# A nanobody interface around Phe8 of a DUF1292 domain-containing protein

## The site and the starting binder

Phe8, a large aromatic residue on a strand of the target, is the center of this site. The target is a DUF1292 domain-containing protein from Ezakiella, and the binder is a nanobody of 120 residues. Greasy target residues (Leu5, Ala6, Val7, Leu46, Ile57) lie near Phe8, with the aromatic Tyr58 and the acidic Asp51 and Glu60 also within the site. Structures and binding outcomes here are all model predictions, and experiments could show something different.

Target sequence: MPESLAVFNESGEATNYLVQARFDLNGQEYIAISSAEDLSDELLFLRVEIDGSGNTIYTEPFPMETRKLEEKYKSIKKLLN

Starting binder sequence: QVQLVESGGGLVQPGGSLRLSCAASGFLLRRKFVSWVRQAPGEGFEWVSSISTSGTVKDGDSAKGRFTTSRDDAKNTLYLQMSNLQPEDTGVYYCATGSASSKYIYLDSWGQGTQVTVSS

Modelled complex:
Amino acid sequence: MPESLAVFNESGEATNYLVQARFDLNGQEYIAISSAEDLSDELLFLRVEIDGSGNTIYTEPFPMETRKLEEKYKSIKKLLN
Amino acid sequence: QVQLVESGGGLVQPGGSLRLSCAASGFLLRRKFVSWVRQAPGEGFEWVSSISTSGTVKDGDSAKGRFTTSRDDAKNTLYLQMSNLQPEDTGVYYCATGSASSKYIYLDSWGQGTQVTVSS
């Protein structure tokens, strides 16, 4: 099954995302996600960490990181084609 | 390895009560951020409540005053006690694990769900 992630906002409403890629950049793990609800081309990136108990923690990257993450993702997609 | 199994759903009349259970295996619930989520037919997911690793419960608007979330660490089981059920509470109820930031709740590991139907 494709990997997915539900993200709930402050109102308790969810957007479902599909995980398009999982990759490392400079020793930090990230995932690229896109909305599963509409065929939007918009990608979002989340920083991924595993804590000492094995729990996955997701956080938003800084805005300055986004360009490098997009470049890395495009590189990965190109190799798969 | 990691598994969540919901149970306790069923058909009830408006005003009725149900207790849902979520049994976890392969990990300890007390070490995870755990949530109840529901989905009405044709609708998106709605967050119902969460319990933190410290045992602090937070309720969504739909649960406030009517639903009580608890965790039994010895049985590794999460519960949702629902009272005064109304037709708009109809849906599939899931337990799920994940994490929370200051802005968002992220859920990536789900049970199969249990159906709750409130019918007049």

Numbering is sequential along each chain and follows no antibody scheme. In the starting binder, framework residues Val37, Phe45 and Trp47 rest against target Phe8. CDR3 supplies most of the remaining contact: the backbones of binder Ile105 and Leu107 hydrogen-bond to the backbones of target Phe8 and Ala6, and side chains from Ser99 to Asp108 cover the neighboring residues. In CDR1, binder Arg31 and Lys32 reach target Asn55. Each design below is compared with the template, meaning the best-ranked binder at that point.

## CDR3 across Phe8 and its neighbors

The first design carries tyrosine 104 to alanine. In the template, binder Tyr104 sits in CDR3 and lies against target Val7 and Asn9. With tyrosine 104 to alanine, the binder likely ranks below the template, which is kept. Ala104 only grazes target Val7 and Phe8, probably because its side chain is too small to replace the ring.

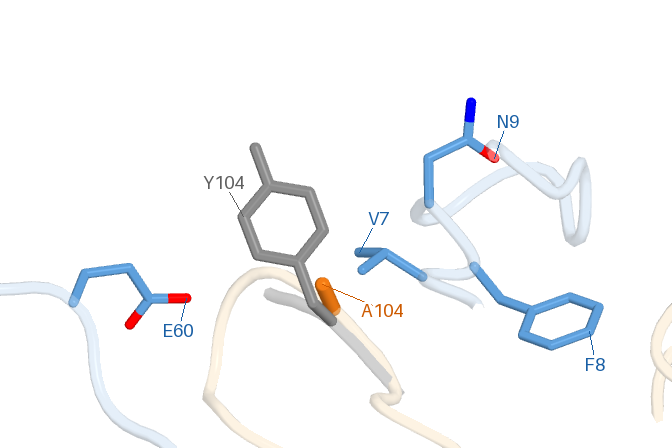
Tyrosine 104 to alanine beside target Val7, Phe8, Asn9 and Glu60, with the old side chain in gray, the new one in orange and the target's residues in blue. In every panel, a dashed line is a polar contact in that particular model; only those that persist from model to model count as bonds in the text.

The next design changes serine 101 to glycine, also in CDR3. Binder Ser101 has no lasting contact with the target in this template. Applied to this binder, serine 101 to glycine is predicted to be strongly detrimental to binding the target, and the template stays. The model no longer places the binder with any confidence. Since the serine was not touching the target, the contacts do not explain the size of the loss.

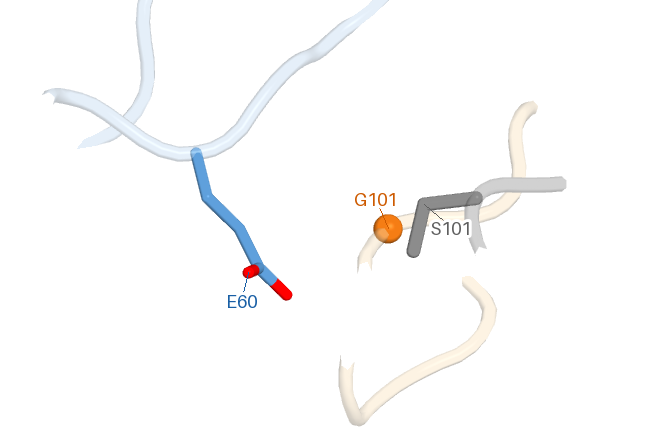
Serine 101 to glycine, shown with target Glu60.

Position 104 returns with tyrosine 104 to tryptophan, which replaces one aromatic side chain with a larger one. The template's Tyr104 still lies on target Val7 and Asn9. Summary for tyrosine 104 to tryptophan: a large predicted setback, with the template unchanged. No reliable placement emerges, so there are no new contacts to read. The extra bulk of tryptophan may be hard to fit here.

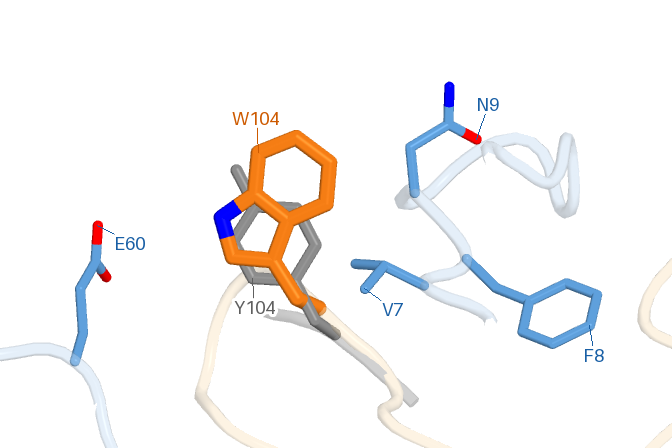
Tyrosine 104 to tryptophan near target Val7, Phe8, Asn9 and Glu60.

The following design makes isoleucine 105 to aspartate. Binder Ile105 rests its side chain on target Phe8 and pairs with it backbone to backbone. The model suggests that isoleucine 105 to aspartate leaves affinity for the target much lower than before, so the template stands. The predicted complex loses its definition. A likely reason is that a charged side chain is a poor partner for the greasy ring of Phe8.

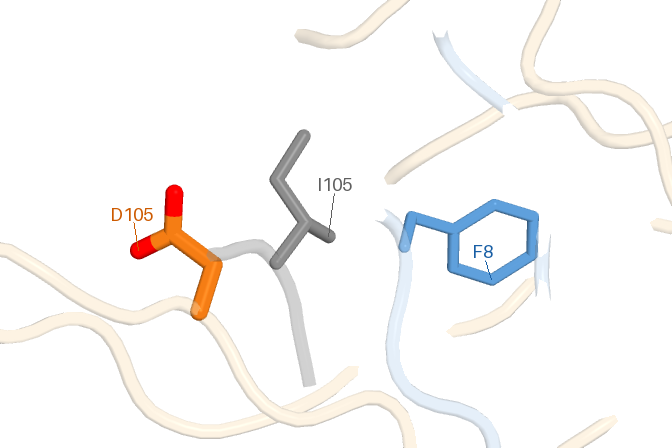
Isoleucine 105 to aspartate facing target Phe8, with the variant laid onto the earlier design's pose.

Two residues along CDR3, the edit is leucine 107 to proline. Binder Leu107 packs against target Phe8, and its backbone hydrogen-bonds to the backbone of target Ala6. With leucine 107 to proline, the binder likely ranks far below the template, which is retained. The model cannot settle on a pose. Proline has a rigid ring and no backbone N–H, so it probably disturbs the backbone pairing at this position.

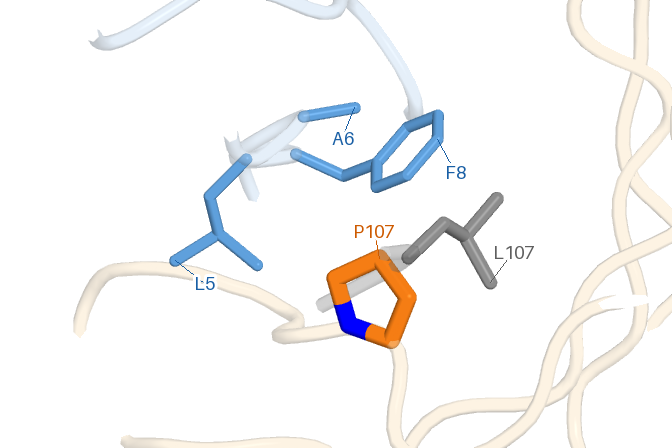
Leucine 107 to proline near target Leu5, Ala6 and Phe8.

At the start of CDR3, the next design turns serine 99 to isoleucine. Binder Ser99 is a small residue resting on target Ile57. Applied to this binder, serine 99 to isoleucine is predicted to be severely detrimental to binding the target, and the template does not change. The position of the binder becomes uncertain. Although isoleucine might seem a natural match for Ile57, it is probably too large for the space serine occupies.

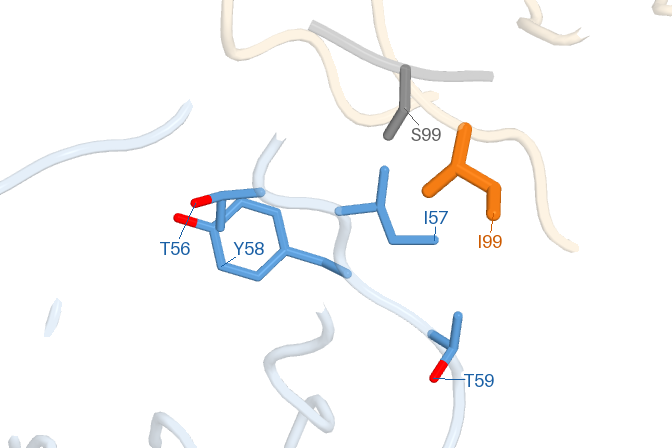
Serine 99 to isoleucine among target Thr56, Ile57, Tyr58 and Thr59.

Position 105 is edited again, this time isoleucine 105 to threonine. As before, the template's Ile105 contributes both side-chain packing on target Phe8 and a backbone pairing with it. Summary for isoleucine 105 to threonine: a predicted setback, and the template remains in place. Thr105 keeps the backbone hydrogen bond with Phe8 but loses the packing. Threonine is more polar than isoleucine, which likely makes it a weaker match for the ring.

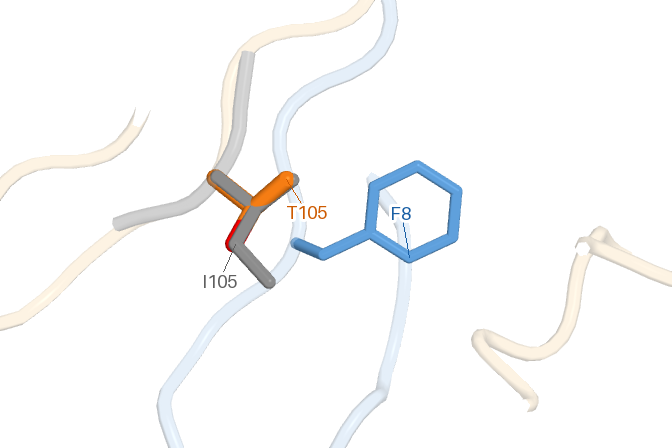
Isoleucine 105 to threonine beside target Phe8.

## CDR1 and CDR3 together

This design combines two edits, arginine 31 to asparagine in CDR1 and leucine 107 to isoleucine in CDR3. The backbone of binder Arg31 hydrogen-bonds to target Asn55, while Leu107 packs on target Phe8 and pairs with the backbone of Ala6. The model suggests that arginine 31 to asparagine with leucine 107 to isoleucine leaves affinity for the target higher than before. Both edits are carried into a new template. Asn31 and Ile107 keep the contacts of the residues they replace, while binder Phe45 loses its contact with target Asn16. These contacts do not explain the gain, and the pairing does not show which edit matters.

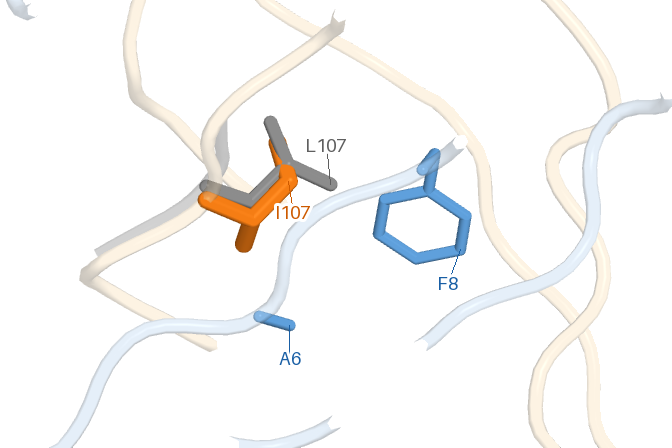
Leucine 107 to isoleucine, one of the two edits, near target Ala6 and Phe8.

## CDR3 between Ala6 and Glu60

Against the new template, the next design makes serine 99 to histidine. Binder Ser99 now rests on target Ile57 and also hydrogen-bonds through its side chain to the backbone of target Tyr58. With serine 99 to histidine, the binder likely ranks far below the template, which is kept. The model offers no dependable arrangement. Histidine can form hydrogen bonds, but like isoleucine it is much larger than serine, so size is the probable difficulty.

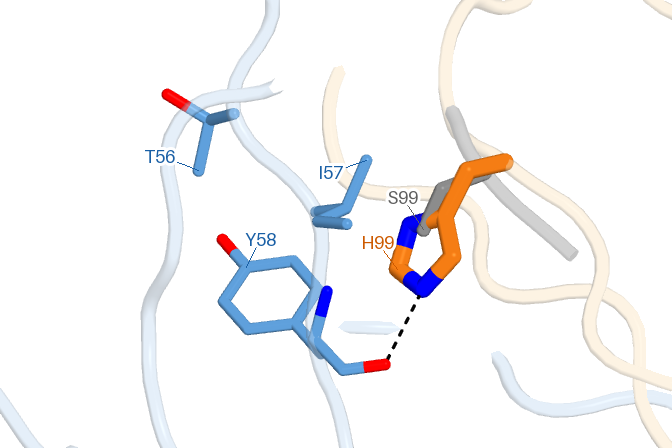
Serine 99 to histidine near target Thr56, Ile57 and Tyr58.

At the far end of CDR3, the edit is aspartate 108 to glycine. Binder Asp108 hydrogen-bonds to target Tyr58. Applied to this binder, aspartate 108 to glycine is predicted to be highly detrimental to binding the target, leaving the template as it was. The binder's placement is no longer trustworthy. Glycine has no side chain with which to reach Tyr58, which probably contributes to the loss.

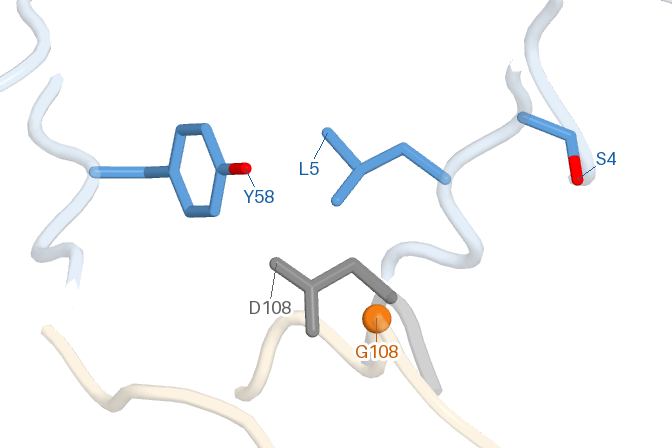
Aspartate 108 to glycine near target Ser4, Leu5 and Tyr58, with the variant laid onto the earlier design's pose.

The next design joins isoleucine 105 to valine with tyrosine 106 to lysine. Binder Ile105 packs on and pairs with target Phe8. Tyr106 covers target Leu5, Val7, Leu46 and Tyr58 and hydrogen-bonds to Glu60. Summary for isoleucine 105 to valine with tyrosine 106 to lysine: a large predicted setback, with no change of template. The interface cannot be resolved. Replacing an aromatic ring with a charged chain over greasy residues is one plausible cause, but the two edits are not separated.

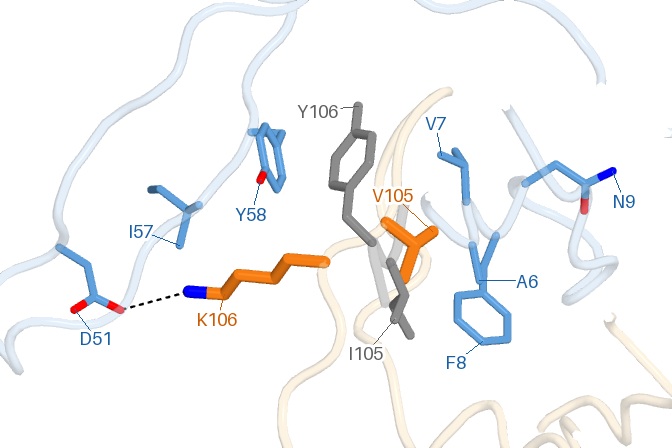
Isoleucine 105 to valine and tyrosine 106 to lysine, with target Val7, Phe8, Ile57 and Tyr58 among the residues drawn.

Another double change follows: tyrosine 104 to glutamate and isoleucine 105 to threonine. In this template, binder Tyr104 touches target Val7, Asn9 and Glu60, and Ile105 again packs on and pairs with Phe8. The model suggests that tyrosine 104 to glutamate with isoleucine 105 to threonine leaves affinity for the target far lower than before, and the template holds. No clear pose is recovered. Placing a negative charge near target Glu60 may cause repulsion, though the effect of each edit remains unknown.

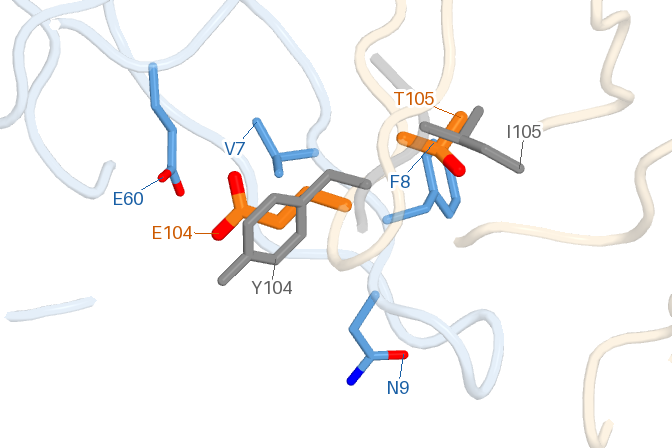
Tyrosine 104 to glutamate and isoleucine 105 to threonine near target Val7, Phe8, Asn9 and Glu60.

The next pair is serine 101 to threonine and isoleucine 107 to leucine, the second restoring the starting residue. Binder Ser101 now hydrogen-bonds to target Glu60, while Ile107 packs on Phe8 and pairs with the backbone of Ala6. With serine 101 to threonine and isoleucine 107 to leucine, the binder likely ranks far below the template, which carries on unchanged. The model loses track of the binding arrangement. The contacts give no clear reason, and neither edit can be blamed alone.

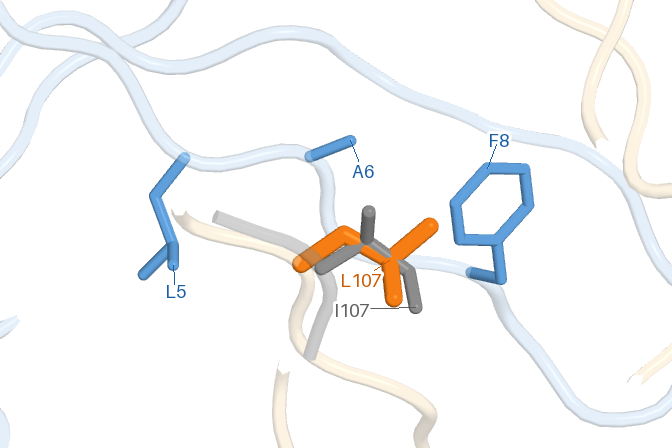
Isoleucine 107 to leucine, one of the two edits, near target Leu5, Ala6 and Phe8.

## The CDR2 loop

Here the edits are serine 52 to alanine and threonine 53 to proline. Both binder residues belong to CDR2, and neither has a steady contact with the target. Applied to this binder, serine 52 to alanine with threonine 53 to proline is predicted to be detrimental to binding the target, and the template is retained. The new residues make no steady target contact either. The contacts therefore leave the loss unexplained, and the two edits cannot be told apart.

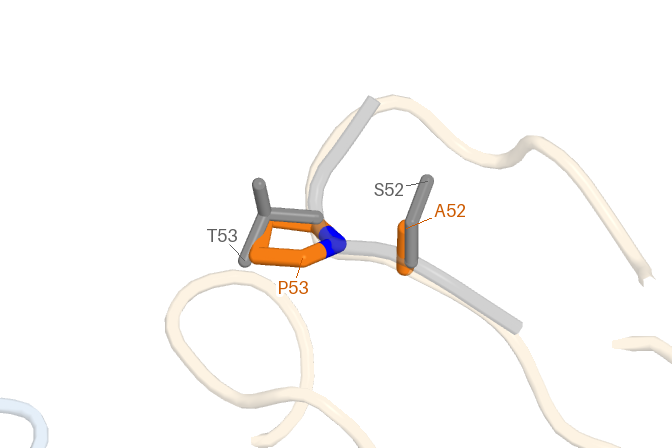
Serine 52 to alanine and threonine 53 to proline in CDR2, where no target residue is close enough to be drawn.

## CDR3 beside Val7, Tyr58 and Glu60

Back in CDR3, the next design carries tyrosine 104 to isoleucine. The template's Tyr104 lies against target Val7, Asn9 and Glu60. Summary for tyrosine 104 to isoleucine: a large predicted setback, so the template stays. The pose becomes unreliable. Isoleucine is greasy enough for Val7 but lacks tyrosine's aromatic ring and hydroxyl, which probably suit this mixed surface better.

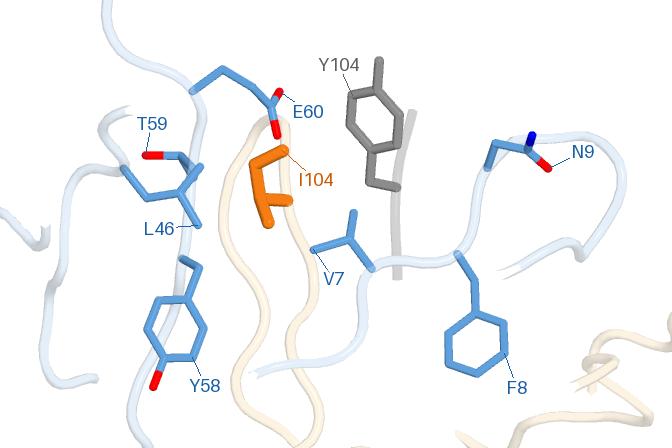
Tyrosine 104 to isoleucine near target Val7, Phe8, Asn9 and Glu60, with the variant laid onto the earlier design's pose.

Position 108 is revisited with aspartate 108 to tryptophan. The template's Asp108 makes a hydrogen bond to target Tyr58. The model suggests that aspartate 108 to tryptophan leaves affinity for the target higher than before, and Trp108 enters the template. It spreads over target Pro2, Leu5, Ile57 and Tyr58, a setting where a broad aromatic side chain is likely to fit well. Elsewhere, binder Lys32 gains a salt bridge with target Asp51 and Ser101 packs on Glu60. In exchange, Asn31 loses its backbone hydrogen bond to Asn55, Tyr104 its contact with Glu60, and Tyr106 its contact with Leu5.

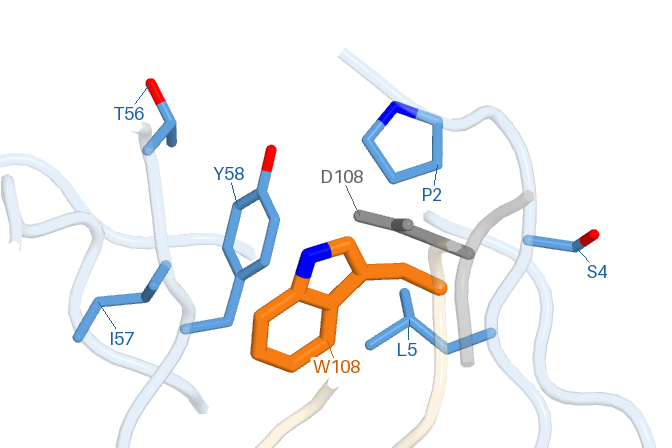
Aspartate 108 to tryptophan among target Pro2, Leu5, Ile57 and Tyr58.

On this template, tyrosine 104 to tryptophan is tried again. Binder Tyr104 now keeps only its contact with target Val7. With tyrosine 104 to tryptophan, the binder likely ranks far below the template, which is not replaced. This time the contacts can be read: Trp104 lies on target Val7, Phe8 and Asn9. Broader contact evidently does not guarantee a better prediction, and tryptophan's bulk may again carry a cost.

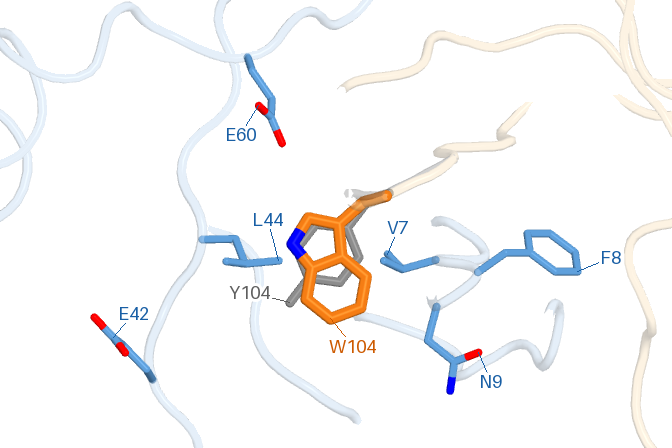
Tyrosine 104 to tryptophan near target Val7, Phe8, Asn9 and Leu44.

Serine 101 to glycine also returns, in a binder that now has Asn31, Ile107 and Trp108. The template's Ser101 hydrogen-bonds to and packs on target Glu60. Applied to this binder, serine 101 to glycine is predicted to be greatly beneficial for binding the target, and Gly101 joins the template. Gly101 itself scarcely meets Glu60, but neighboring Ser102 now hydrogen-bonds to that residue through both backbone and side chain. Removing the side chain at 101 may leave room for this exchange. The same edit fared very differently in the starting binder, so its effect appears to depend on the surrounding residues.

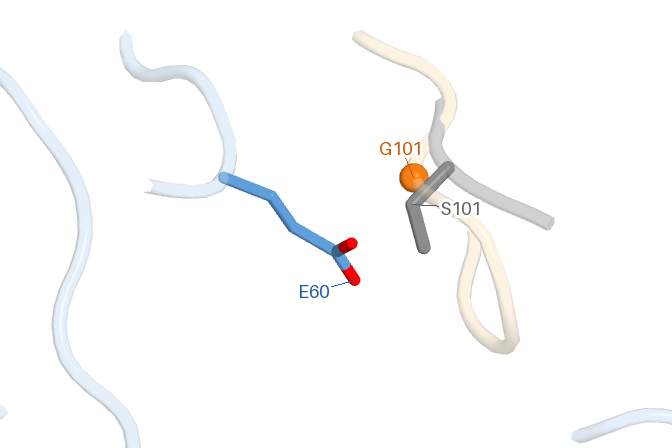
Serine 101 to glycine beside target Glu60.

The next design makes tyrosine 106 to arginine. Binder Tyr106 packs on target Val7, Leu46 and Glu60 and hydrogen-bonds to Glu60. Summary for tyrosine 106 to arginine: a large predicted setback, and the template is unchanged. The model finds no convincing pose. Arginine's charge could in principle suit Glu60, but it probably does not make up for losing the aromatic ring beside Val7 and Leu46.

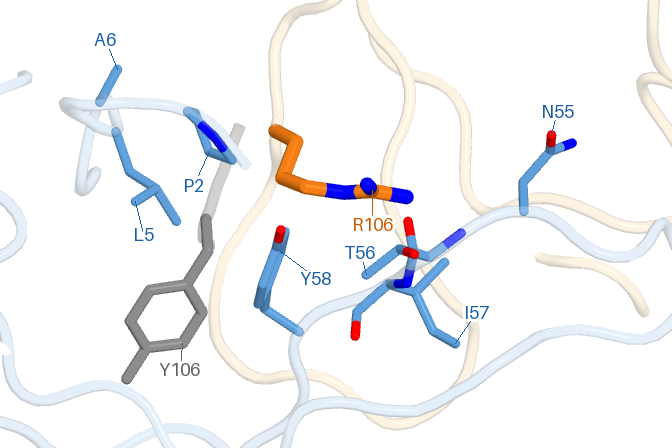
Tyrosine 106 to arginine, with target Leu5, Ala6, Ile57 and Tyr58 among the residues drawn and the variant laid onto the earlier design's pose.

## The complete interface

The best design overall is the template containing Asn31, Gly101, Ile107 and Trp108. It is predicted to bind far better than the starting binder, and its modelled interface is confident.

Best binder sequence: QVQLVESGGGLVQPGGSLRLSCAASGFLLRNKFVSWVRQAPGEGFEWVSSISTSGTVKDGDSAKGRFTTSRDDAKNTLYLQMSNLQPEDTGVYYCATGSAGSKYIYIWSWGQGTQVTVSS

Binder Val37, Phe45, Trp47, Ile105 and Ile107 gather around target Phe8. Trp108 covers Pro2, Leu5, Ile57 and Tyr58, while Ser102 and Tyr106 hold Glu60. In CDR1, Lys32 forms a salt bridge with Asp51, and the side chain of Asn31 hydrogen-bonds to Ser53.

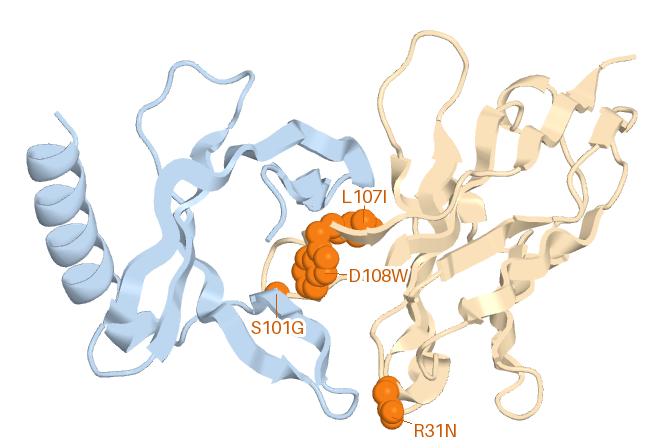
The whole complex, with the target in pale blue, the binder in pale orange and the side chains that differ from the start as orange spheres.

## What this target wants from a binder

The predictions favor a greasy center over target Phe8. At binder position 105, isoleucine is preferred to aspartate or threonine. Valine was tried only alongside another edit, so it remains unjudged. Position 107 needs a residue that keeps the backbone pairing with Ala6. Proline is best avoided there, while any advantage of isoleucine over leucine is uncertain because other edits always accompanied that exchange.

Around this center, aromatic side chains are favored at three positions, but they are not interchangeable. Position 104 prefers tyrosine to alanine, isoleucine or tryptophan. Position 106 also favors tyrosine, which combines a ring for Val7 and Leu46 with a hydrogen bond to Glu60; arginine fares far worse, and lysine does too in its one paired test. Position 108 favors tryptophan over aspartate, and glycine is a poor choice.

Small residues matter as well. Position 99 favors serine over isoleucine or histidine. Glycine at 101 is favored only in the later template, so it should be judged together with its neighbors. Lys32 is a sensible residue to keep opposite Asp51, although no edit tested it. The CDR2 pair at 52 and 53 also seems best left alone, even though the contacts do not show why.